Side-chain changes in an antibody Fv directed at a plasmid maintenance killer protein

The starting design is an antibody Fv modelled against the plasmid maintenance system killer protein of Acetobacteraceae. Every structure and outcome described here is a computational prediction, and no binding has been measured.

Target sequence: MEIDSIAHKGLRRFFETGNAKGLVGDINRLRKMLAFIDAAGSLEELSVPPNYGLHPLTGDRAGTWSMTVTKNWRLTFRVSEAGALLDMTLEDYHGS

Starting design: VH: QVQLVQSGAEVKKPGASVKVSCKASGYTVDNSQINWVRQAPGQGLEWMGEIEFENGKTYYDEKFQGRVTMTRDTSISTAYMELSRLRSDDTAVYYCARRPGRKSSSFLYWGQGTTVTVSS VL: DIQMTQSPSFLSASVGDRVTITCRASQSISNKLAWYQQKPEKAPKRLIYKASSLQSGVPSRFSGSGSGTEFTLTISSLQPEDFATYYCQQYDSRPWTFGQGTKLEIK

Co-folded model of the target and the binder:
């Protein structure tokens, strides 16, 4: 799937250049996760690895999808009608 | 939803200038770019240039160098293309188009087009 | 500049036919090629990127192949809505250049 826009500045730099300055957590896992997203053809394919935990958010966050980077960090994004990933960011997760 | 909405049709005389706008919405625009592509009646597609939203850096096709100016206003997420010293063969539909956030990518999102007619 | 040459410029075919449109680059562009469909008075619609990757929502009867300098777009069984003009485009290096187009008409 095409990663169209990345709202998180450090993640955008990492995706575009490989420079991990300003990122936290497991950089190697994040690299693999981004490569997997870039290669996947659909949300259905993104949901196959159970350890990535792909699921839609609800309520005020409806339309946003979440994947698990680490226990403390989530990768979130929206999907455009053209199937590209929008406003990708890293979120600090604290259980609720 | 990603949208590119362009300004309305224009009729101009030879020697005049035209400025077409392209308002972007539905995504974070500050690290994106807008491209301009035109199509003369019954003809193919012709890339004119690109502007980067964050820094205002431009790249123009040599055919338009010296006649085209691309600008943007980040506060209203709008890009502009101005073509000066218009000729009758500048009559075309002018599209803005956007590449997904990678450097080497193709045009996924297109504006509706702006018809510019240059006649005496 | 990288020149893109499409063949044929005009193609007449019937519903249900298999059609192939070719695109040649003047130098290697690896897989940096897209295919667009354009209907009258509408903006182009991207069908394929990276030479063979199908855009989400595009029917599976569309396929792309090739790399380097030679590329093909194939429609396996034409439908009434497929009669349009098709363009290839390289995005390996600026200036971004298009083929001259292939008009696909009802026979």
């Amino acid at each position: 799937m095409e990663i169209d826009s990345i709202a998180h500045k450090g993640l955008r730099r990492f995706f575009e250049t490989g420079n991990a300055k300003g990122l936290v957590g497991d950089i190697n896992r994040l690299r693999k996760m981004l490569a997997f997203i870039d290669a996947a053809g659909s949300l259905e394919e993104l949901s196959v690895p159970p350890n990535y935990g792909l699921h839609p958010l609800t309520g005020d966050r409806a339309g946003t999808w979440s994947m698990t980077v680490t226990k403390n960090w989530r990768l979130t994004f929206r999907v455009s009608e053209a199937g590209a990933l929008l406003d990708m960011t890293l979120e600090d997760y604290h259980g609720s | 939803q990603v949208q590119l909405v362009q300004s309305g049709a224009e009729v101009k005389k030879p020697g005049a200038s035209v400025k077409v706008s392209c308002k972007a919405s539905g995504y974070t625009v500050d690290n994106s770019q807008i491209n301009w592509v035109r199509q003369a009646p019954g003809q193919g597609l012709e890339w004119m240039g690109e502007i980067e939203f964050e820094n205002g850096k431009t790249y123009y096709d040599e055919k338009f160098q010296g006649r085209v100016t691309m600008t943007r206003d980040t506060s209203i997420s709008t890009a502009y293309m101005e073509l000066s010293r218009l000729r009758s063969d500048d009559t075309a539909v002018y599209y803005c188009a956007r590449r997904p956030g990678r450097k080497s990518s193709s045009f996924l999102y297109w504006g509706q087009g702006t018809t510019v007619t240059v006649s005496s | 500049d990288i020149q893109m040459t499409q063949s044929p410029s005009f193609l007449s075919a019937s519903v249900g036919d298999r059609v192939t449109i070719t695109c040649r680059a003047s130098q290697s562009i690896s897989n940096k090629l897209a295919w667009y469909q354009q209907k009258p008075e509408k903006a182009p619609k991207r069908l394929i990127y990276k030479a063979s990757s199908l855009q989400s929502g595009v029917p599976s009867r569309f396929s792309g192949s090739g790399s380097g300098t030679e590329f093909t777009l194939t429609i396996s069984s034409l439908q009434p809505e497929d009669f349009a003009t098709y363009y290839c485009q390289q995005y390996d290096s600026r200036p971004w250049t298009f083929g001259q187009g292939t008009k696909l008409e009802i026979k």

Residues are numbered sequentially along each chain, not by an antibody scheme. Binder residues are marked VH or VL, and unmarked residues belong to the target.

The Fv sits across the target's N-terminal segment and the strands and turn between R78 and D87. In CDR-H3, VH R98 forms a salt bridge with D4, VH P100 rests against E2 and D4, and VH G101 and VH Y109 hydrogen-bond to D4. In CDR-H1, VH G26 and VH T28 bond to R78 and D87, respectively, while VH N31 reaches the helix carrying R12 and E16. VL R46 and VL Y49 meet E2. Each candidate is made from, and compared with, the best design so far, called the baseline.

1. VH E52K/G101V/K103R is computed to be favorable and becomes the baseline. In CDR-H3, VH V101 keeps the glycine's main-chain bond to D4 and adds packing against I3, D4, I6, R12, F15 and E16. VH R103 bonds to the E16 backbone, where the lysine had no lasting partner, and VH R102 gains a salt bridge with D38, although VH S105 loses its bond to E2. VH position 52, in CDR-H2, has no persistent contact in either form. Covering nonpolar surface with valine is a plausible source of the gain, but this candidate cannot separate the three changes.

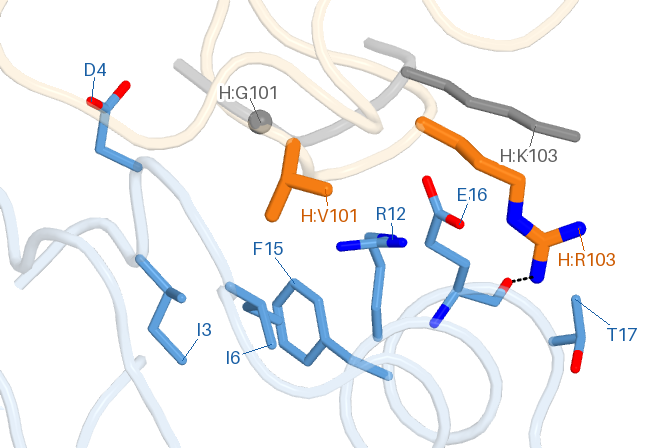
VH G101V/K103R near I3, D4, I6, F15 and E16, with old side chains in gray, new ones in orange and target residues in blue. In every panel, a dashed line is a polar contact in that particular model; the text counts only contacts that most of the models share.

2. With VH L108Q, predicted binding is much weaker. The CDR-H3 leucine lies against A82, whereas glutamine only grazes it. VH Y109 also loses its packing against D4, and VH Q1 its bond to the E81 backbone. A polar amide is probably a poor partner for the alanine methyl group.

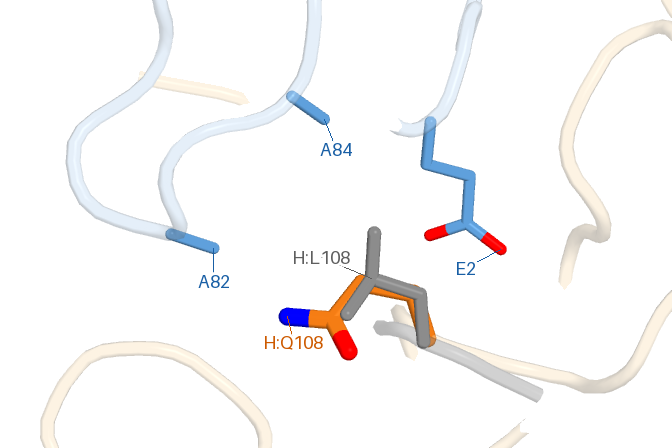
VH L108Q with target residues E2, A82 and A84.

3. VH Y27R scores far below the baseline. This CDR-H1 tyrosine has only marginal contact with S5, R78, L86 and D87, yet the arginine variant cannot be placed reliably on the target. Such light contacts do not explain the loss, though the ring may help to shape the loop.

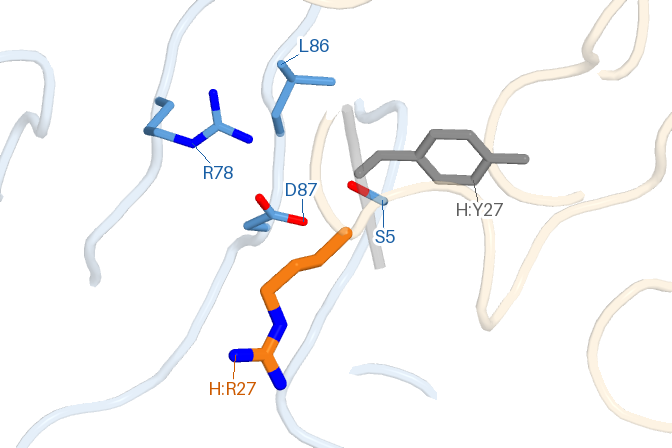
VH Y27R beside target residues S5, R78, L86 and D87.

4. VH V101Y is computed to be unfavorable. Tyrosine preserves the main-chain bond to D4 and most of the valine's packing, and it adds a hydrogen bond to E16. However, contact with I3 disappears, as does the bond from VH Q1 to E81. The large ring seems to fit this site less well than a compact, branched side chain.

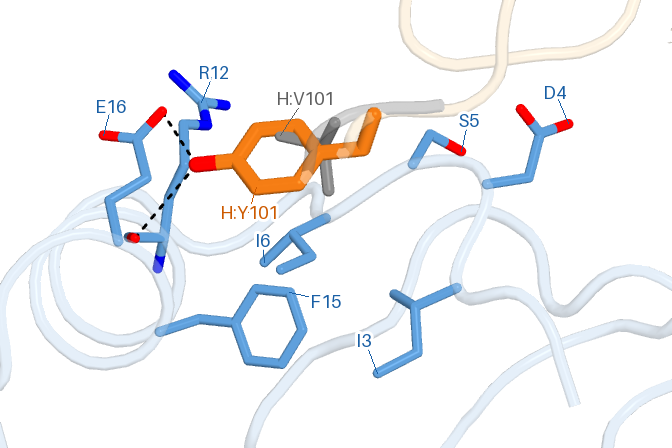
VH V101Y among target residues I3, D4, I6, R12, F15 and E16.

5. VH P100A leaves predicted binding about the same and is not kept. Alanine retains the proline's contact with E2 but gives up D4. Next door, VH V101 gains a main-chain bond to I3 and trades packing against D4 and R12 for S5. The loop appears able to compensate for the missing ring.

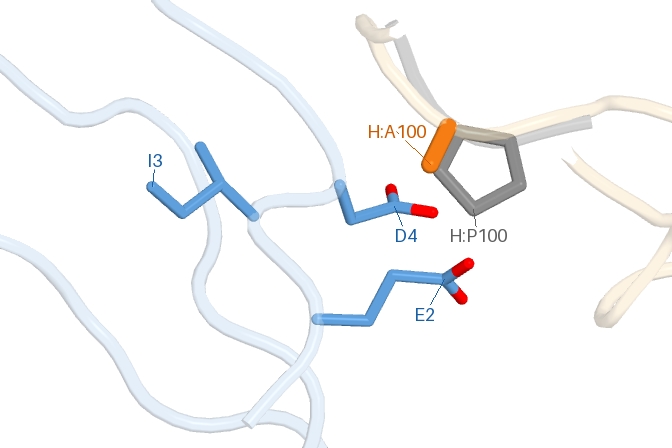
VH P100A next to target residues E2, I3 and D4.

6. For VH N31H/V101K/L108H, predicted binding is far weaker. The replaced residues contact R12, the patch around I6 and F15, and A82, respectively, and the variant has no dependable modelled position. Placing charged or polar groups against nonpolar surfaces is a likely cost, but no single change can be blamed.

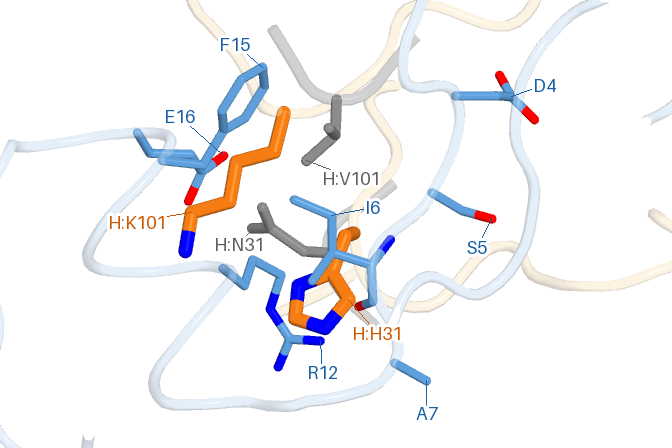
VH N31H/V101K, with the variant laid onto the earlier design's pose, near target residues D4, I6, R12 and F15.

7. VH D30T/P100A/V101G is computed to be strongly unfavorable. VH position 30, in CDR-H1, makes no sustained contact before or after. VH A100 and VH G101 merely brush the N-terminal segment, and VH R102 exchanges its D38 salt bridge for contacts with I3 and I6. Because VH P100A alone is neutral, losing the valine is a reasonable suspect, although the changes may interact.

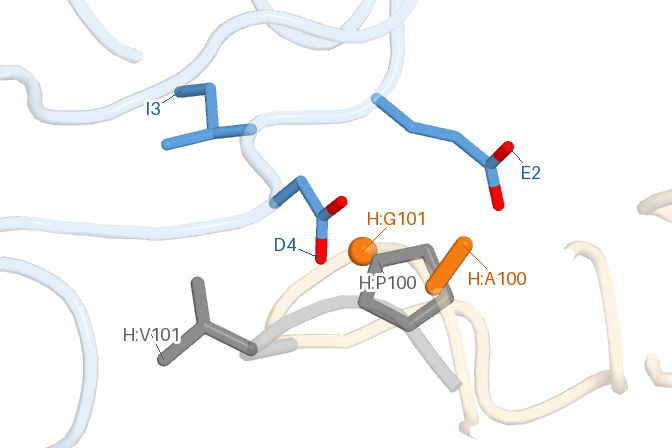
VH P100A/V101G, with the old binder laid onto the new pose, beside target residues E2, I3 and D4.

8. VH N31Y scores above the baseline and is carried forward. In CDR-H1 the asparagine lies against R12 alone, while tyrosine spans I6, A7, H8, K9 and R12, where the target's loop enters the helix. VH V101 and VH R102 also gain main-chain bonds to I3, although some contacts lapse, including that of VH V101 with R12. The broad ring probably helps by covering surface that the short amide cannot reach.

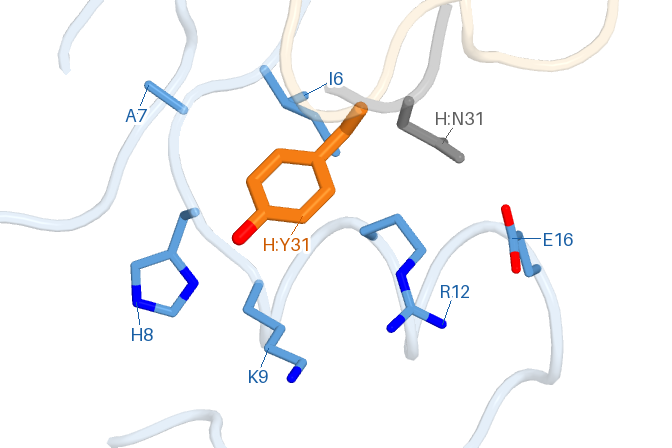
VH N31Y with target residues I6, A7, H8, K9 and R12.

9. VL K32N is computed to be neutral, and the baseline stands. Neither lysine nor asparagine at this CDR-L1 position engages the target consistently, so removing the charge presumably has little to disturb.

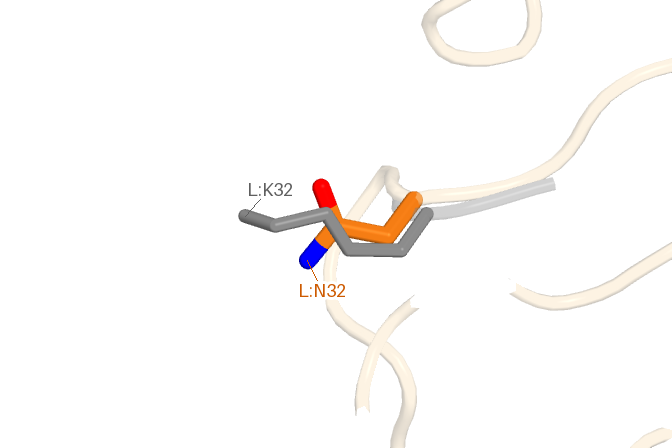
VL K32N, with no target residue close enough to be drawn.

10. Predicted binding is weaker with VL Y49R. The framework tyrosine rests against E2, and arginine keeps that contact while adding a salt bridge. Elsewhere, VH R102 loses its main-chain bond and packing with I3, and VH Y31 loses I6, while VH P100 and VH V101 pick up D4 and E16, respectively. The losses may outweigh the new ion pair, which must itself compete with water.

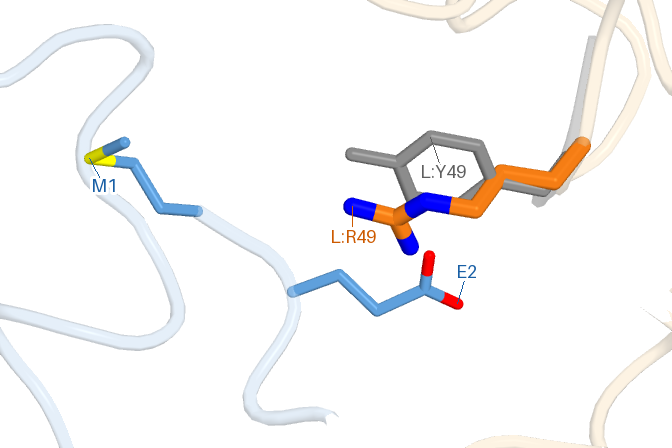
VL Y49R beside target residues M1 and E2.

11. VH Y27V/R99S/R102L scores far below the baseline. VH V27 remains at the fringe of the interface, and VH S99 loses the arginine's slight contact with D4. VH R102 had bonded to the I3 backbone, lain against I3 and F15 and paired with D38, whereas leucine meets only E16. CDR-H1 also loses contacts with A7, H8 and K9. Removal of VH R102 is the most visible damage, but its share is not isolated.

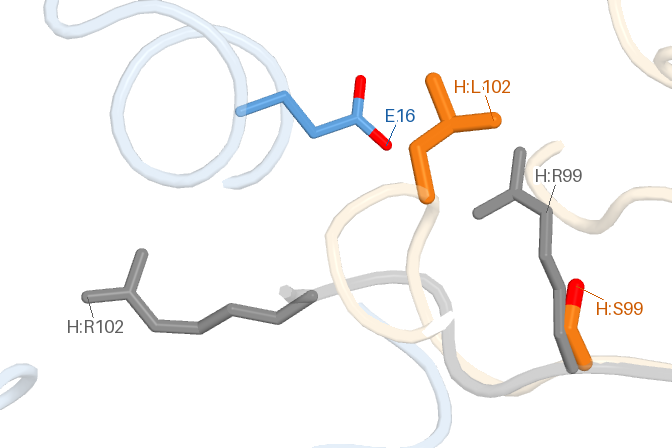
VH R99S/R102L, with the old binder laid onto the new pose, near target residue E16.

12. VL Y49D scores about level with the baseline and is not adopted. Aspartate replaces the ring's packing with a negative charge close to E2, and VH R102 loses its main-chain bond to I3. The contacts do not explain why this is tolerated. Given the result with arginine, simple charge pairing is a poor guide at this position.

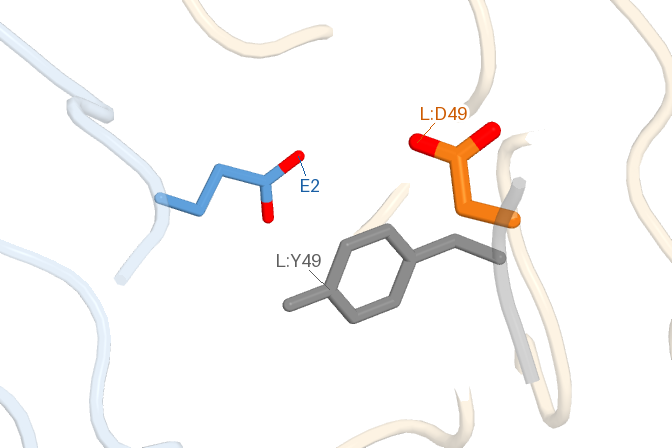
VL Y49D next to target residue E2.

13. VH Y31F makes no appreciable difference to predicted binding, so tyrosine stays. Phenylalanine covers the same residues, I6 through K9 and R12. This suggests that the aromatic ring supplies the benefit and that the hydroxyl is dispensable.

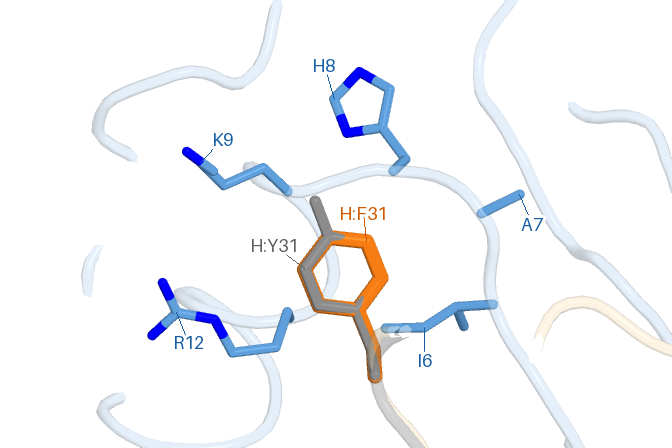
VH Y31F against target residues I6, A7, H8, K9 and R12.

14. VH V101G is computed to be highly unfavorable. Glycine still hydrogen-bonds to D4, but the main-chain bond to I3 and the packing from I3 through I6 and against F15 are gone. VH Y31 also loses I6 and A7, and VH T28 loses A7. This reversion isolates the valine's importance in the current baseline and suggests that it helps seat CDR-H1 as well as its own loop.

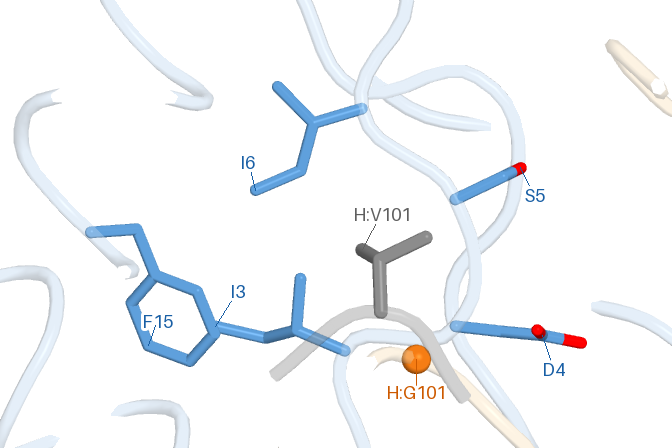
VH V101G with target residues I3, D4, S5, I6 and F15.

15. With VH V101H, predicted binding is much weaker. Histidine keeps the main-chain bond to D4 but leaves I3, I6 and F15 for R12 and E16, hydrogen-bonding to the latter. CDR-H1 loses contacts with A7, H8 and K9. As with tyrosine, a bond to E16 apparently cannot replace a close nonpolar fit.

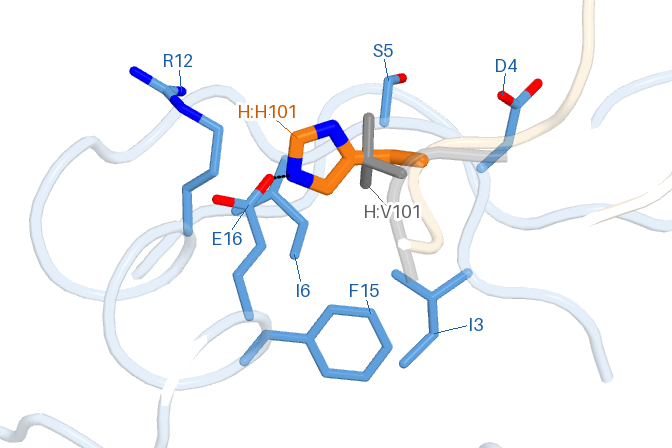
VH V101H among target residues I3, I6, R12, F15 and E16.

16. VH P100R scores far below the baseline. Proline lies against E2, and the arginine variant yields no trustworthy arrangement of the complex from which to read new contacts. Since alanine was tolerated here, the longer side chain may simply lack room, despite the acidic residues nearby.

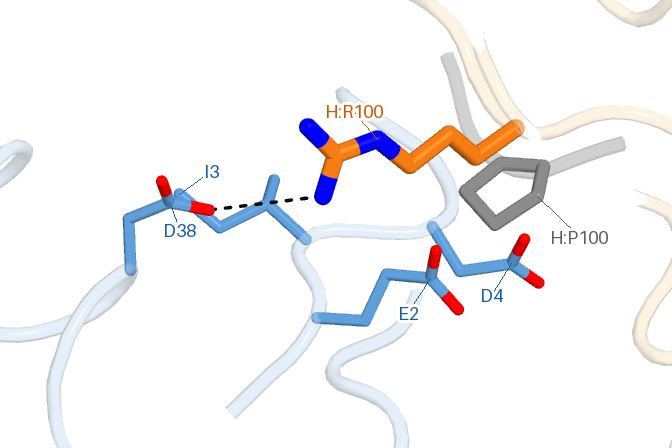
VH P100R near target residues E2, I3, D4 and D38.

17. VL Q55K is neutral in the prediction and is not retained. The CDR-L2 glutamine skims A82 in the baseline, and lysine lies more fully against it. Alanine offers no partner for the added charge, and the extra contact seems to be worth little.

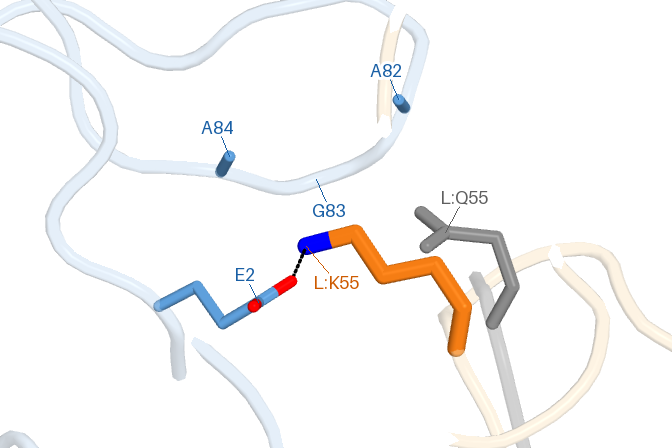
VL Q55K with target residues E2, A82, G83 and A84.

18. Predicted binding is stronger with VH S104K, which joins the baseline. The CDR-H3 serine has faint contact with E2, and lysine has no stable partner, although VH P100 regains its packing against D4. Direct contacts do not explain the gain. Longer-range attraction to acidic E2, D4 and D38 is one possibility.

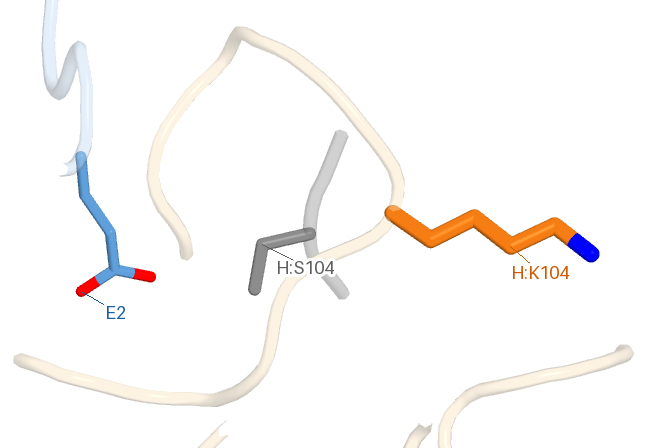
VH S104K and target residue E2.

The best design overall is candidate 18, which carries VH N31Y/E52K/G101V/K103R/S104K with VL unchanged. It scores far above the starting design, and its interface is predicted with confidence.

Final design: VH: QVQLVQSGAEVKKPGASVKVSCKASGYTVDYSQINWVRQAPGQGLEWMGEIKFENGKTYYDEKFQGRVTMTRDTSISTAYMELSRLRSDDTAVYYCARRPVRRKSSFLYWGQGTTVTVSS VL: DIQMTQSPSFLSASVGDRVTITCRASQSISNKLAWYQQKPEKAPKRLIYKASSLQSGVPSRFSGSGSGTEFTLTISSLQPEDFATYYCQQYDSRPWTFGQGTKLEIK

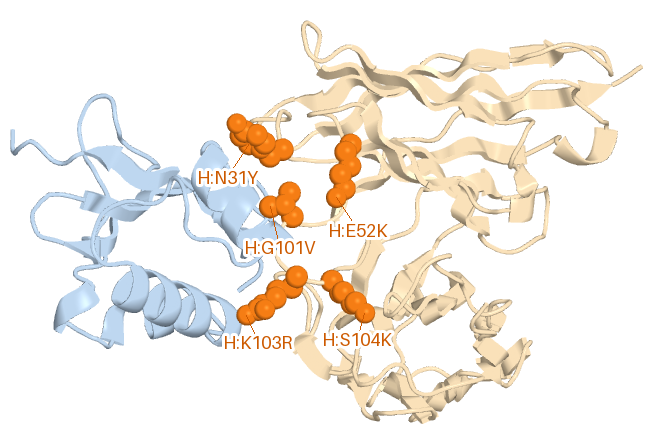
The whole final complex, with the target in pale blue, the binder in pale orange and side chains that differ from the start as orange spheres.

Against this target, the predictions favor a CDR-H3 that pairs its backbone with I3 and D4 and places a compact hydrophobic side chain against I6 and F15. Valine fills that role at VH 101, where tyrosine does worse and glycine and histidine far worse. They also favor an aromatic ring at VH 31, spanning I6 through K9 and R12, and leucine at VH 108 against A82. VH 100 accepts proline or alanine, and VH Y27 is best retained despite its modest contact.

Around this center, the favored design sets basic residues against the target's acidic ones: VH R98 with D4, VH R102 and VH R103 with D38, and VL R46 with E2. VH E54 makes the reverse pairing with R12. None of these salt bridges is tested alone, and the separate value of VH E52K and VH K103R remains unknown. Added positive charge is computed to help at VH 104, but it is no general remedy. The predictions argue against arginine at VH 27, VH 100 or VL 49, and against giving up close nonpolar packing for an extra hydrogen bond.